# Shaping a minibinder against a ribonuclease inhibitor-like protein

A tryptophan lies on one of the target's strands, its broad indole ring surrounded by charged side chains and other aromatics. This mixed surface belongs to a ribonuclease inhibitor-like protein from Clupeocephala, and the sequence used here may be a single domain of it.

Target sequence: MNYASTCRNLILSAAVCGNACHYISSPALRPESITNYTHFNYNSHCVIVLYRLSGCGVTDEGCAALASALRSNPSHLRELDLSWNKLRDSVKLLSDVLQDPHCKLEKLWLRDCGITDEGCAALTSALRSNPSHLRELSLSVNKLRDSVKLLSDVLQDPRCKLEILWLYDCGVTDEGCAALTSALRSNPSHLRELHLFGNKLRDSSRKFLSDLKDDPHYKLETLYY

Starting minibinder, 63 residues: MIKFKSKEDFKYDFRHRYAKNDDGEYVLLLPGQDPLILSDVDTSDPDELGEYFYEKYKEYLEQ

The two are predicted to dock like this:
């Protein structure tokens, strides 16, 4: 087996496997890159619940193939980790899957993916269209800057049940921080963890966040800034 | 409290949870707990950082 190309080929193989269950377990190129997949075989259909594709060199073609496979069978996927793949604008191909009301994805990790403003807009638009399943989202180490305000539109929706949001080193501005906290005031019942380390916030924003953490009206157990 | 089956599972999760604070220290953010802090390290390699944090995490669990 050629380990150098394994991640991309495994994605394509899973995408084409409609009638057979393939346990995607590589004798890893690196254990950190590809881990155990949970699957269920029902009437010879392959069901993939967890994809751990962190740092796998996922190309635009690979991302398109993954999105196509997920659209064919969207209701079983629960966790998707694509962190450290240079997805850039290709991340918007995942938005088609995310907006599908049959998609019940609960955890999406996109740390350090080169996500663009266009990519962020597509993701947040999809999440607004299908807001009630996602519980954990990481967009850490993506230069979101003002685009982080689009997440506020998702968070303020009372159907949104997001519990954990990672925004480490995202260029979050004081205006973006204000938008996020305003959204939390509008929808305070679900978010338990908000991670904002590495953003250059003024002391006034930091004090506001501190006050929010101390307010028992909110479910925040963890707030880092 | 998060429990990990192996060092490899820990190092996998670690890469998603660590940050660098304003003082230049590496910080592992754990749900419902104070962060673990690693100062005075001479590496930025995530694999090496994961090793150091795994040892600190084990010490934390033994308390």
């Amino acid at each position: 087996m050629n380990y150098a190309s394994t991640c991309r080929n495994l994605i394509l193989s899973a995408a084409v496997c409609g009638n057979a269950c393939h346990y995607i377990s590589s004798p890893a190129l690196r254990p950190e890159s590809i881990t155990n997949y949970t699957h269920f075989n029902y009437n010879s259909h392959c069901v993939i619940v967890l994809y751990r594709l962190s740092g796998c060199g996922v190309t635009d073609e690979g991302c398109a193939a993954l999105a196509s496979a997920l659209r064919s069978n969207p209701s079983h996927l629960r966790e998707l980790d694509l962190s450290w793949n240079k997805l850039r604008d290709s991340v918007k191909l995942l938005s088609d899957v995310l907006q599908d009301p049959h998609c019940k994805l609960e955890k999406l990790w996109l740390r350090d993916c080169g996500i663009t403003d266009e990519g962020c807009a597509a993701l947040t638009s999809a999440l607004r269209s299908n807001p009630s399943h996602l519980r954990e989202l990481s967009l850490s180490v993506n230069k979101l800057r003002d685009s982080v305000k689009l997440l506020s539109d998702v968070l303020q929706d009372p159907r949104c049940k997001l519990e954990i949001l990672w925004l480490y080193d995202c260029g979050v501005t004081d205006e973006g921080c204000a938008a996020l906290t305003s959204a939390l005031r509008s929808n305070p019942s679900h978010l338990r963890e908000l991670h904002l380390f590495g953003n250059k916030l003024r002391d006034s924003s930091r004090k506001f966040l501190s006050d929010l953490k101390d307010d028992p009206h909110y479910k925040l157990e963890t707030l880092y800034y | 409290m998060i429990k990990f089956k192996s060092k490899e599972d820990f190092k996998y999760d670690f890469r998603h949870r660590y940050a660098k604070n304003d003082d230049g220290e590496y910080v592992l953010l754990l749900p419902g707990q104070d962060p673990l802090i690693l100062s005075d390290v001479d590496t930025s390699d995530p694999d090496e950082l994961g090793e150091y944090f795994y040892e600190k995490y084990k010490e934390y669990l033994e308390q």

All structures and binding effects here are computed rather than measured, so they may be mistaken.

That tryptophan is the target's Trp109. In the starting model, Tyr12 and His16 of the binder's first helix rest against it and hydrogen-bond to the target's Asp81. The binder's first strand makes backbone hydrogen bonds to target Arg111 and Tyr168, and a later loop lays binder Leu29 across target Trp166, His195, Phe197 and Tyr224.

Each candidate is made from the best design so far and compared with it. All mutations are in the binder.

## 1. S39K and S44D

Together, S39K and S44D are predicted to be neutral. Both positions lie in loops, and neither keeps a lasting contact with the target before or after mutation. The new charges apparently have nothing to act on across the interface, and the starting design stays.

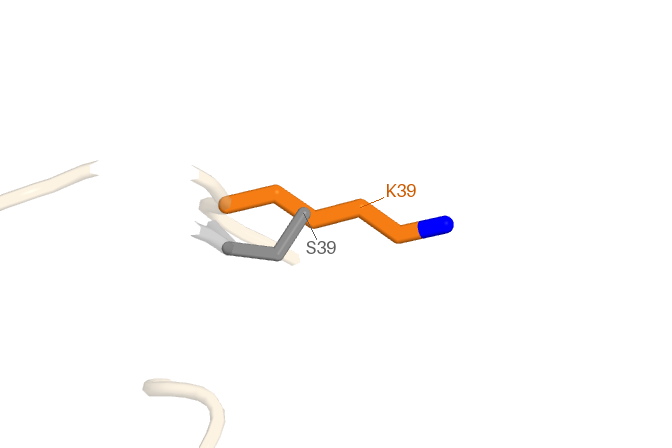
S39K, with the old binder laid onto the new pose, the old side chain gray and the new one orange; target residues, blue in close-ups, are too distant to be drawn. Each close-up shows one of several predicted models, with close polar atoms joined by dashes; a bond that most other predictions lack is treated as absent in the text.

## 2. L29F

The L29F candidate ranks better. Leucine at this loop position lies against the target's Trp166, His195, Phe197 and Tyr224. Phenylalanine keeps Phe197 and Tyr224, leaves Trp166 and His195, and reaches Tyr168. A ring among aromatic neighbors plausibly makes the exchange worthwhile, and L29F is carried forward.

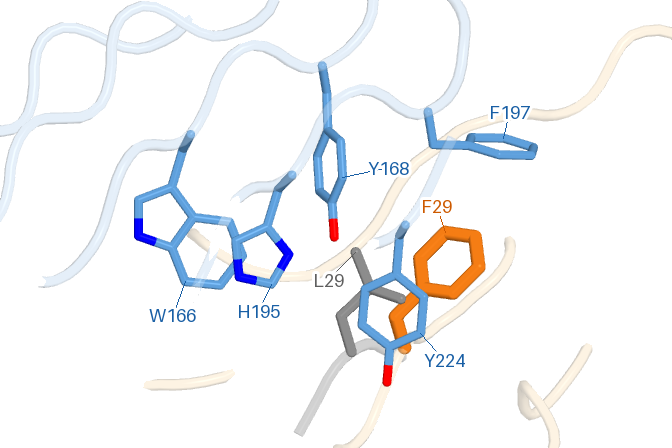
L29F among target Trp166, Tyr168, His195, Phe197 and Tyr224.

## 3. D13E

With D13E, the ranking is about the same. Asp13, in the binder's first helix, has no steady partner here, and the longer glutamate only grazes target Trp109. The pose shifts: binder His16 gains contact with target Asp81 and Trp84, and binder Asp22 forms a salt bridge with target Arg206, while binder Tyr18 and Pro46 leave Trp84. The gains and losses may cancel, and Asp13 stays.

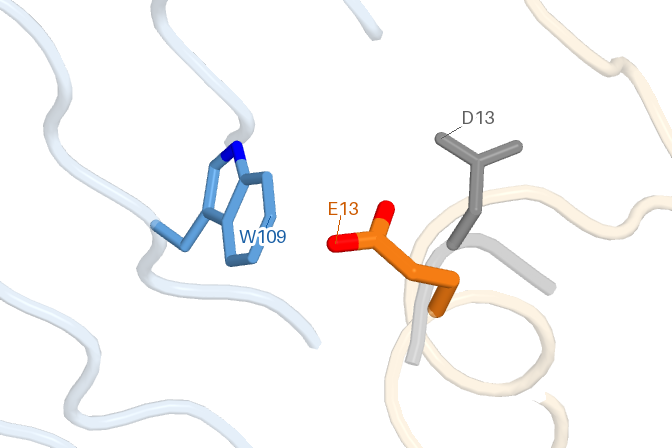
D13E beside target Trp109.

## 4. H16V

H16V is predicted to be strongly deleterious. The histidine sits in the first helix against target Trp109; with valine, the binder cannot be placed with confidence. A short, branched side chain offers neither a flat ring nor hydrogen-bonding atoms, and it is less suited to a helix. Any of these could contribute, and His16 is kept.

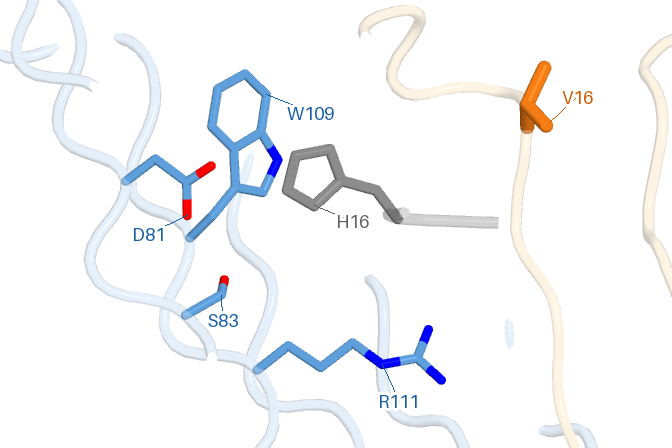
H16V, with the variant laid onto the earlier design's pose, near target Asp81, Ser83, Trp109 and Arg111.

## 5. F14L and F29I

The candidate combining F14L and F29I is predicted to bind better. In the loop, Ile29 gives up target Tyr168 and Phe197, keeps Tyr224, and recovers Trp166 and His195. Position 14, in the first helix, has no lasting target contact with either side chain.

The pose also moves. Binder Asp9 gains a salt bridge with target Arg52, binder Tyr12 settles against target Asp81, and binder His16 meets target Trp84 as binder Arg15 leaves it. Leu14 could act indirectly by changing how the helix sits, so neither mutation can take the credit alone. Both are carried forward.

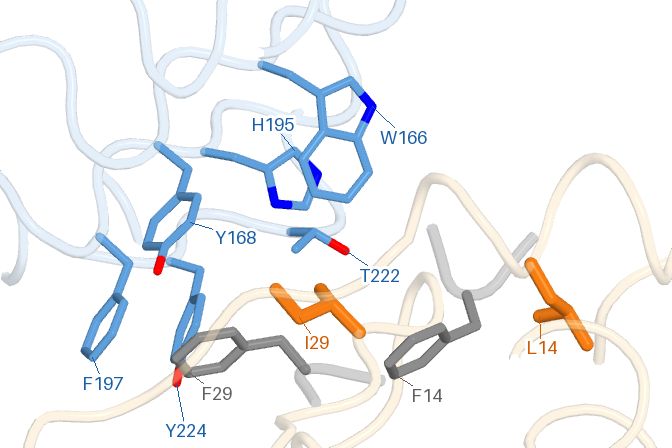
F29I and F14L, with target Trp166, Tyr168, His195, Phe197, Thr222 and Tyr224.

## 6. H16F

H16F ranks far worse. In the best design so far, His16 hydrogen-bonds to target Asp81 and lies against Trp84 and Trp109, whereas the variant has no reliable pose. Phenylalanine supplies a ring, but it is larger and cannot donate a hydrogen bond to a carboxylate. Taken with valine, this suggests that the site favors a compact, polar ring over hydrophobic surface alone. Histidine remains.

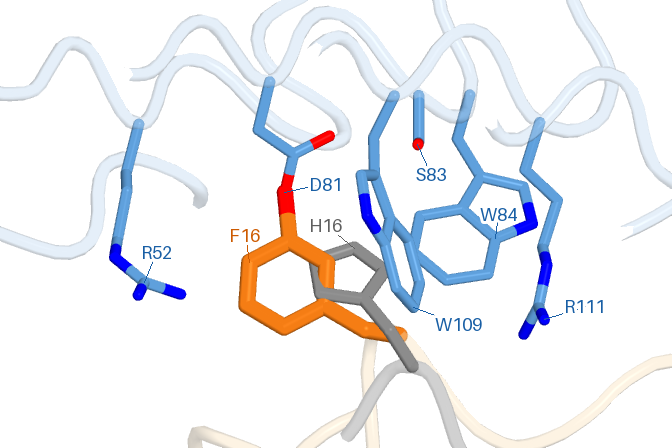
H16F with target Arg52, Asp81, Ser83, Trp84, Trp109 and Arg111.

## 7. D13G and R17N

Pairing D13G with R17N is expected to give a much weaker binder. Asp13 only brushes target Lys107 and Trp109, but Arg17, in the loop after the helix, lies along target Trp166 and forms a salt bridge with Glu193. After mutation, the binder's placement is uncertain.

Asparagine lacks arginine's reach and charge, while glycine tends to destabilize helices. Either could be responsible, and both mutations are dropped.

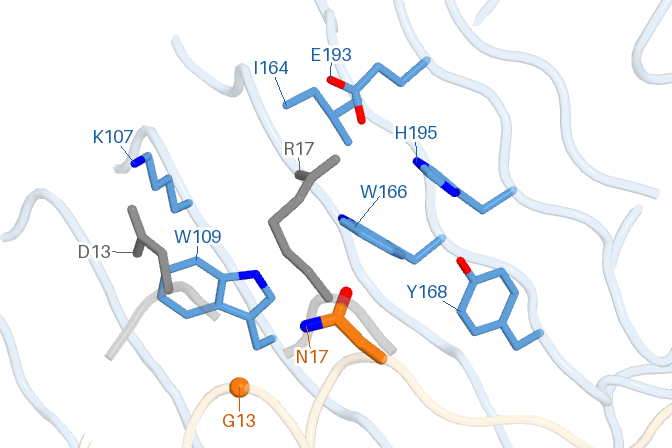
R17N and D13G, with target residues including Lys107, Trp109, Trp166 and Glu193.

## 8. R15L

The R15L candidate is predicted to bind much worse. From the first helix, Arg15 hydrogen-bonds to target Ser54. Leucine's side chain cannot make that bond, and in the shifted pose it only skims target Trp84. The position seems to need a long side chain with a polar tip, so arginine is retained.

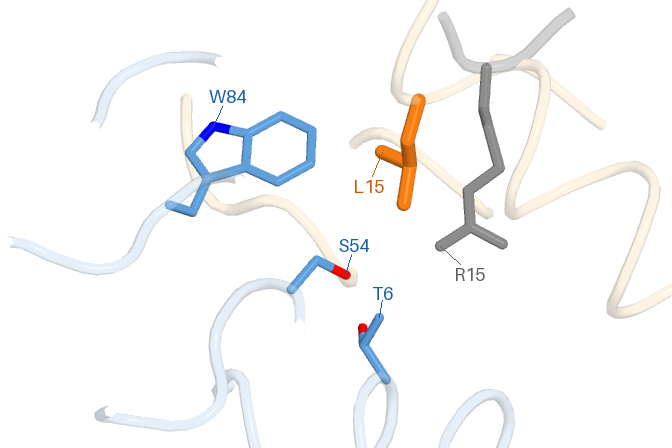
R15L near target Thr6, Ser54 and Trp84.

## 9. Y18M

For Y18M, the prediction is strongly deleterious. Tyr18, in the first strand, rests against target Trp84 and Arg111, and its backbone hydrogen-bonds to Arg111. No dependable pose emerges with methionine. Since methionine has the same backbone groups, the likelier loss is the flat ring, which may hold the strand where that bond can form. Tyr18 stays.

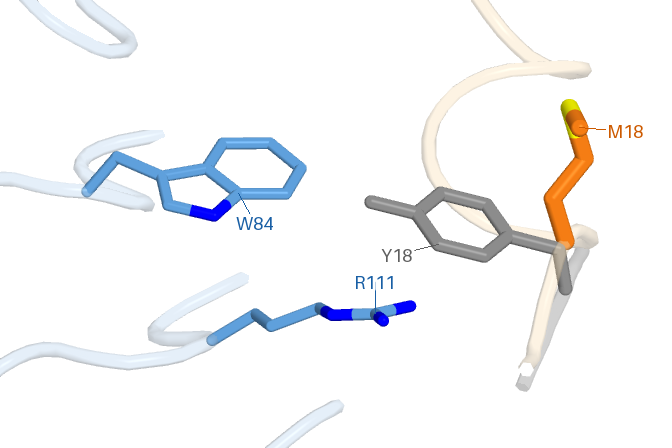
Y18M beside target Trp84 and Arg111.

## 10. D13E and I29P

A candidate carrying D13E and I29P ranks worse. Pro29 keeps target His195 and Tyr224 but loses Trp166. Position 13 remains marginal, grazing target Arg52 and Trp109 instead of Lys107 and Trp109.

As the pose shifts, binder Asp22 pairs with target Arg206. However, binder Tyr12 loses its packing against target Asp81, binder Arg15 its bond to target Ser54, and binder Arg17 its salt bridge with target Glu193. Proline's short, rigid ring is a reasonable suspect, although D13E was neutral only in an earlier design. Neither mutation is kept.

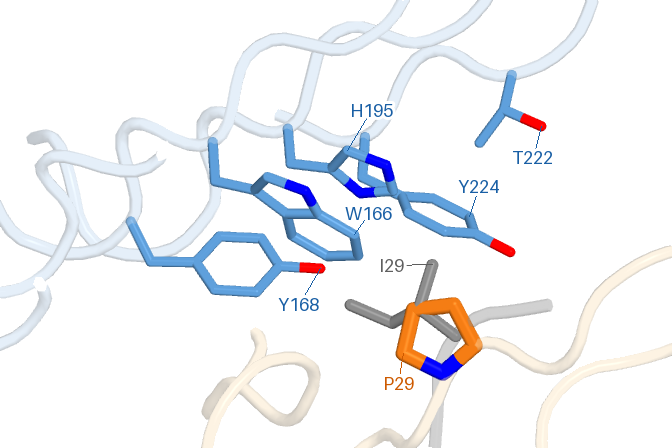
I29P with target Trp166, Tyr168, His195, Thr222 and Tyr224.

## 11. L30K

With L30K, the design is expected to be a far weaker binder. Leu30 makes only a glancing contact with target Thr222, and lysine finds no steady partner. The larger changes lie nearby: binder Lys20 loses its backbone bond to target Tyr168, and binder Ile29 slides from target Trp166 and His195 to Tyr168. Binder Val27 gains target Phe197, apparently without compensating. Leu30 may help position its loop, and it is retained.

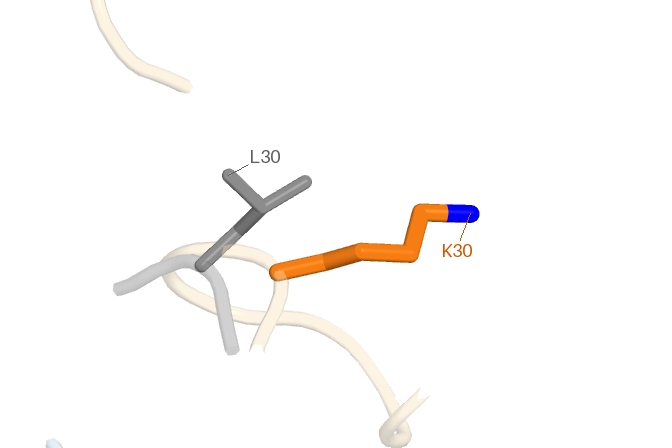
L30K, with no target residue close enough to be drawn.

## 12. A19F

A19F is predicted to be beneficial. Alanine in the first strand already touches target Tyr168 and Phe197; phenylalanine keeps both and extends to Tyr224, probably filling this aromatic patch more completely.

In the adjusted pose, binder Pro35 leaves Tyr224 and binder His16 presses against target Asp81. Binder Asp13 settles onto target Trp109, though it also approaches the like charge of target Glu79. A19F joins the best design so far.

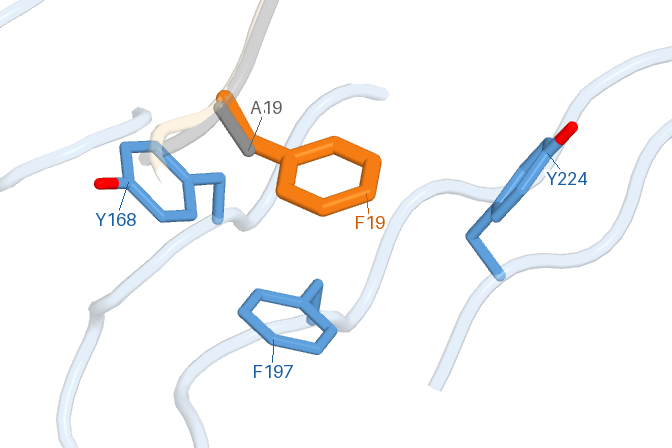
A19F among target Tyr168, Phe197 and Tyr224.

## 13. Q33G

Q33G ranks far worse. Although Gln33 made a backbone bond to target Tyr224 at the start, it has no persistent contact by this stage, and neither does glycine. The pose shifts, and binder Asp13 loses its salt bridge with target Lys107 and its contact with Trp109, while also escaping Glu79.

Local contacts do not explain the result; extra loop flexibility is one possibility. Gln33 stays.

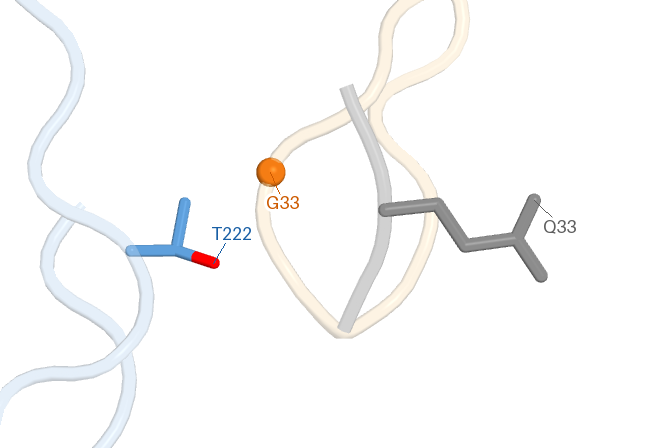
Q33G near target Thr222, with the old binder laid onto the new pose.

## 14. I2K

The I2K candidate is predicted to bind about as well as the best design so far. Neither side chain at this loop position steadily engages the target. A shift in pose takes binder Asp13 away from target Glu79 without evident benefit, and the mutation is not adopted.

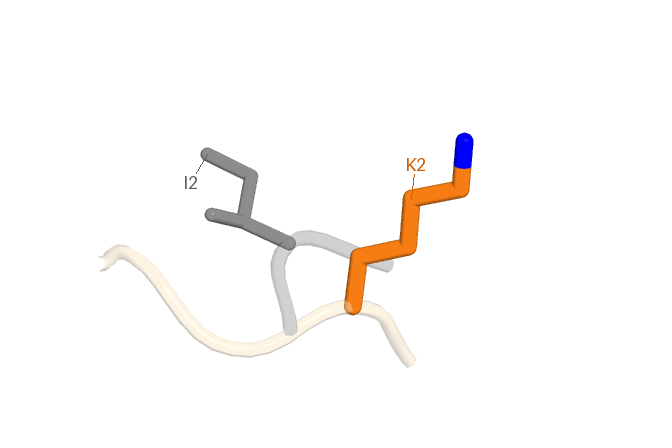
I2K, with no target residue near enough to appear.

## 15. D34E

D34E leaves the ranking essentially unchanged. It lengthens a loop side chain while preserving its charge, and neither version holds a contact with the target. Asp34 remains.

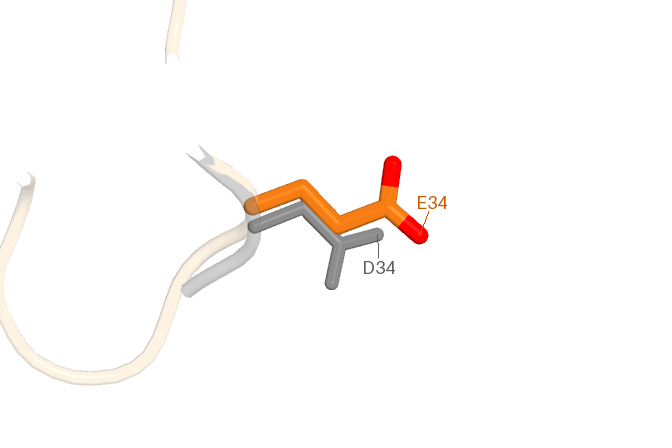
D34E, with no target residue within drawing distance.

## 16. D13E and Q33G

Combined, D13E and Q33G are predicted to be strongly deleterious. Glu13 keeps the salt bridge with target Lys107 and avoids the like charges of Glu79 and Glu136, but loses Trp109. Gly33 makes a backbone hydrogen bond to target Tyr224. Meanwhile, the shifted pose costs binder His16 its packing against target Asp81, binder Phe19 its contact with Tyr224, and binder Ile29 its contact with target Trp166.

Q33G alone ranks far worse on the same design, so it could account for this outcome. Both mutations are dropped.

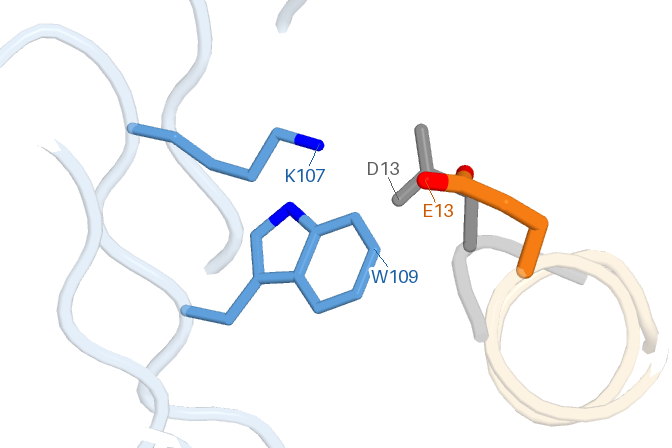
D13E beside target Lys107 and Trp109.

## The resulting design

The overall best is candidate 12, which carries F14L, A19F and L29I relative to the start. It ranks far better than the starting design, and its interface is predicted with confidence.

Final sequence: MIKFKSKEDFKYDLRHRYFKNDDGEYVLILPGQDPLILSDVDTSDPDELGEYFYEKYKEYLEQ

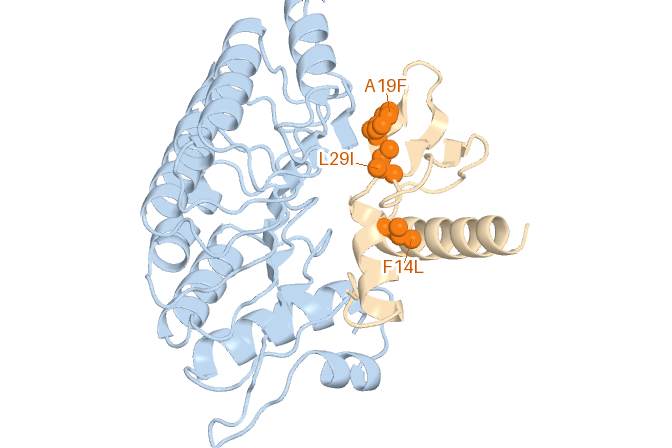
The whole final complex, with the target pale blue, the binder pale orange and the side chains that differ from the start as orange spheres.

## What this target wants from a binder

Around the target's Asp81, Trp84 and Trp109, the predictions favor rings that also carry polar groups: histidine at binder position 16 and tyrosine at 18. Binder Tyr12 shares this region and binder Asp9 pairs with target Arg52, though neither is tested by mutation. Long polar side chains suit the neighboring positions, with binder Arg15 reaching target Ser54 and binder Arg17 spanning target Trp166 and Glu193. The evidence for Arg17 comes only from a paired mutation.

On the patch formed by target Trp166, Tyr168, His195, Phe197 and Tyr224, the predictions favor hydrophobic bulk: phenylalanine at binder position 19 and a sizeable nonpolar side chain at 29, where isoleucine accompanied by Leu14 ranks best.

They disfavor nonpolar replacements for binder Arg15, His16 and Tyr18, as well as lysine at 30, glycine at 33 and possibly proline at 29. That loop appears sensitive even where it hardly meets the target, whereas the changes tried at binder positions 2, 34, 39 and 44 offer no predicted gain.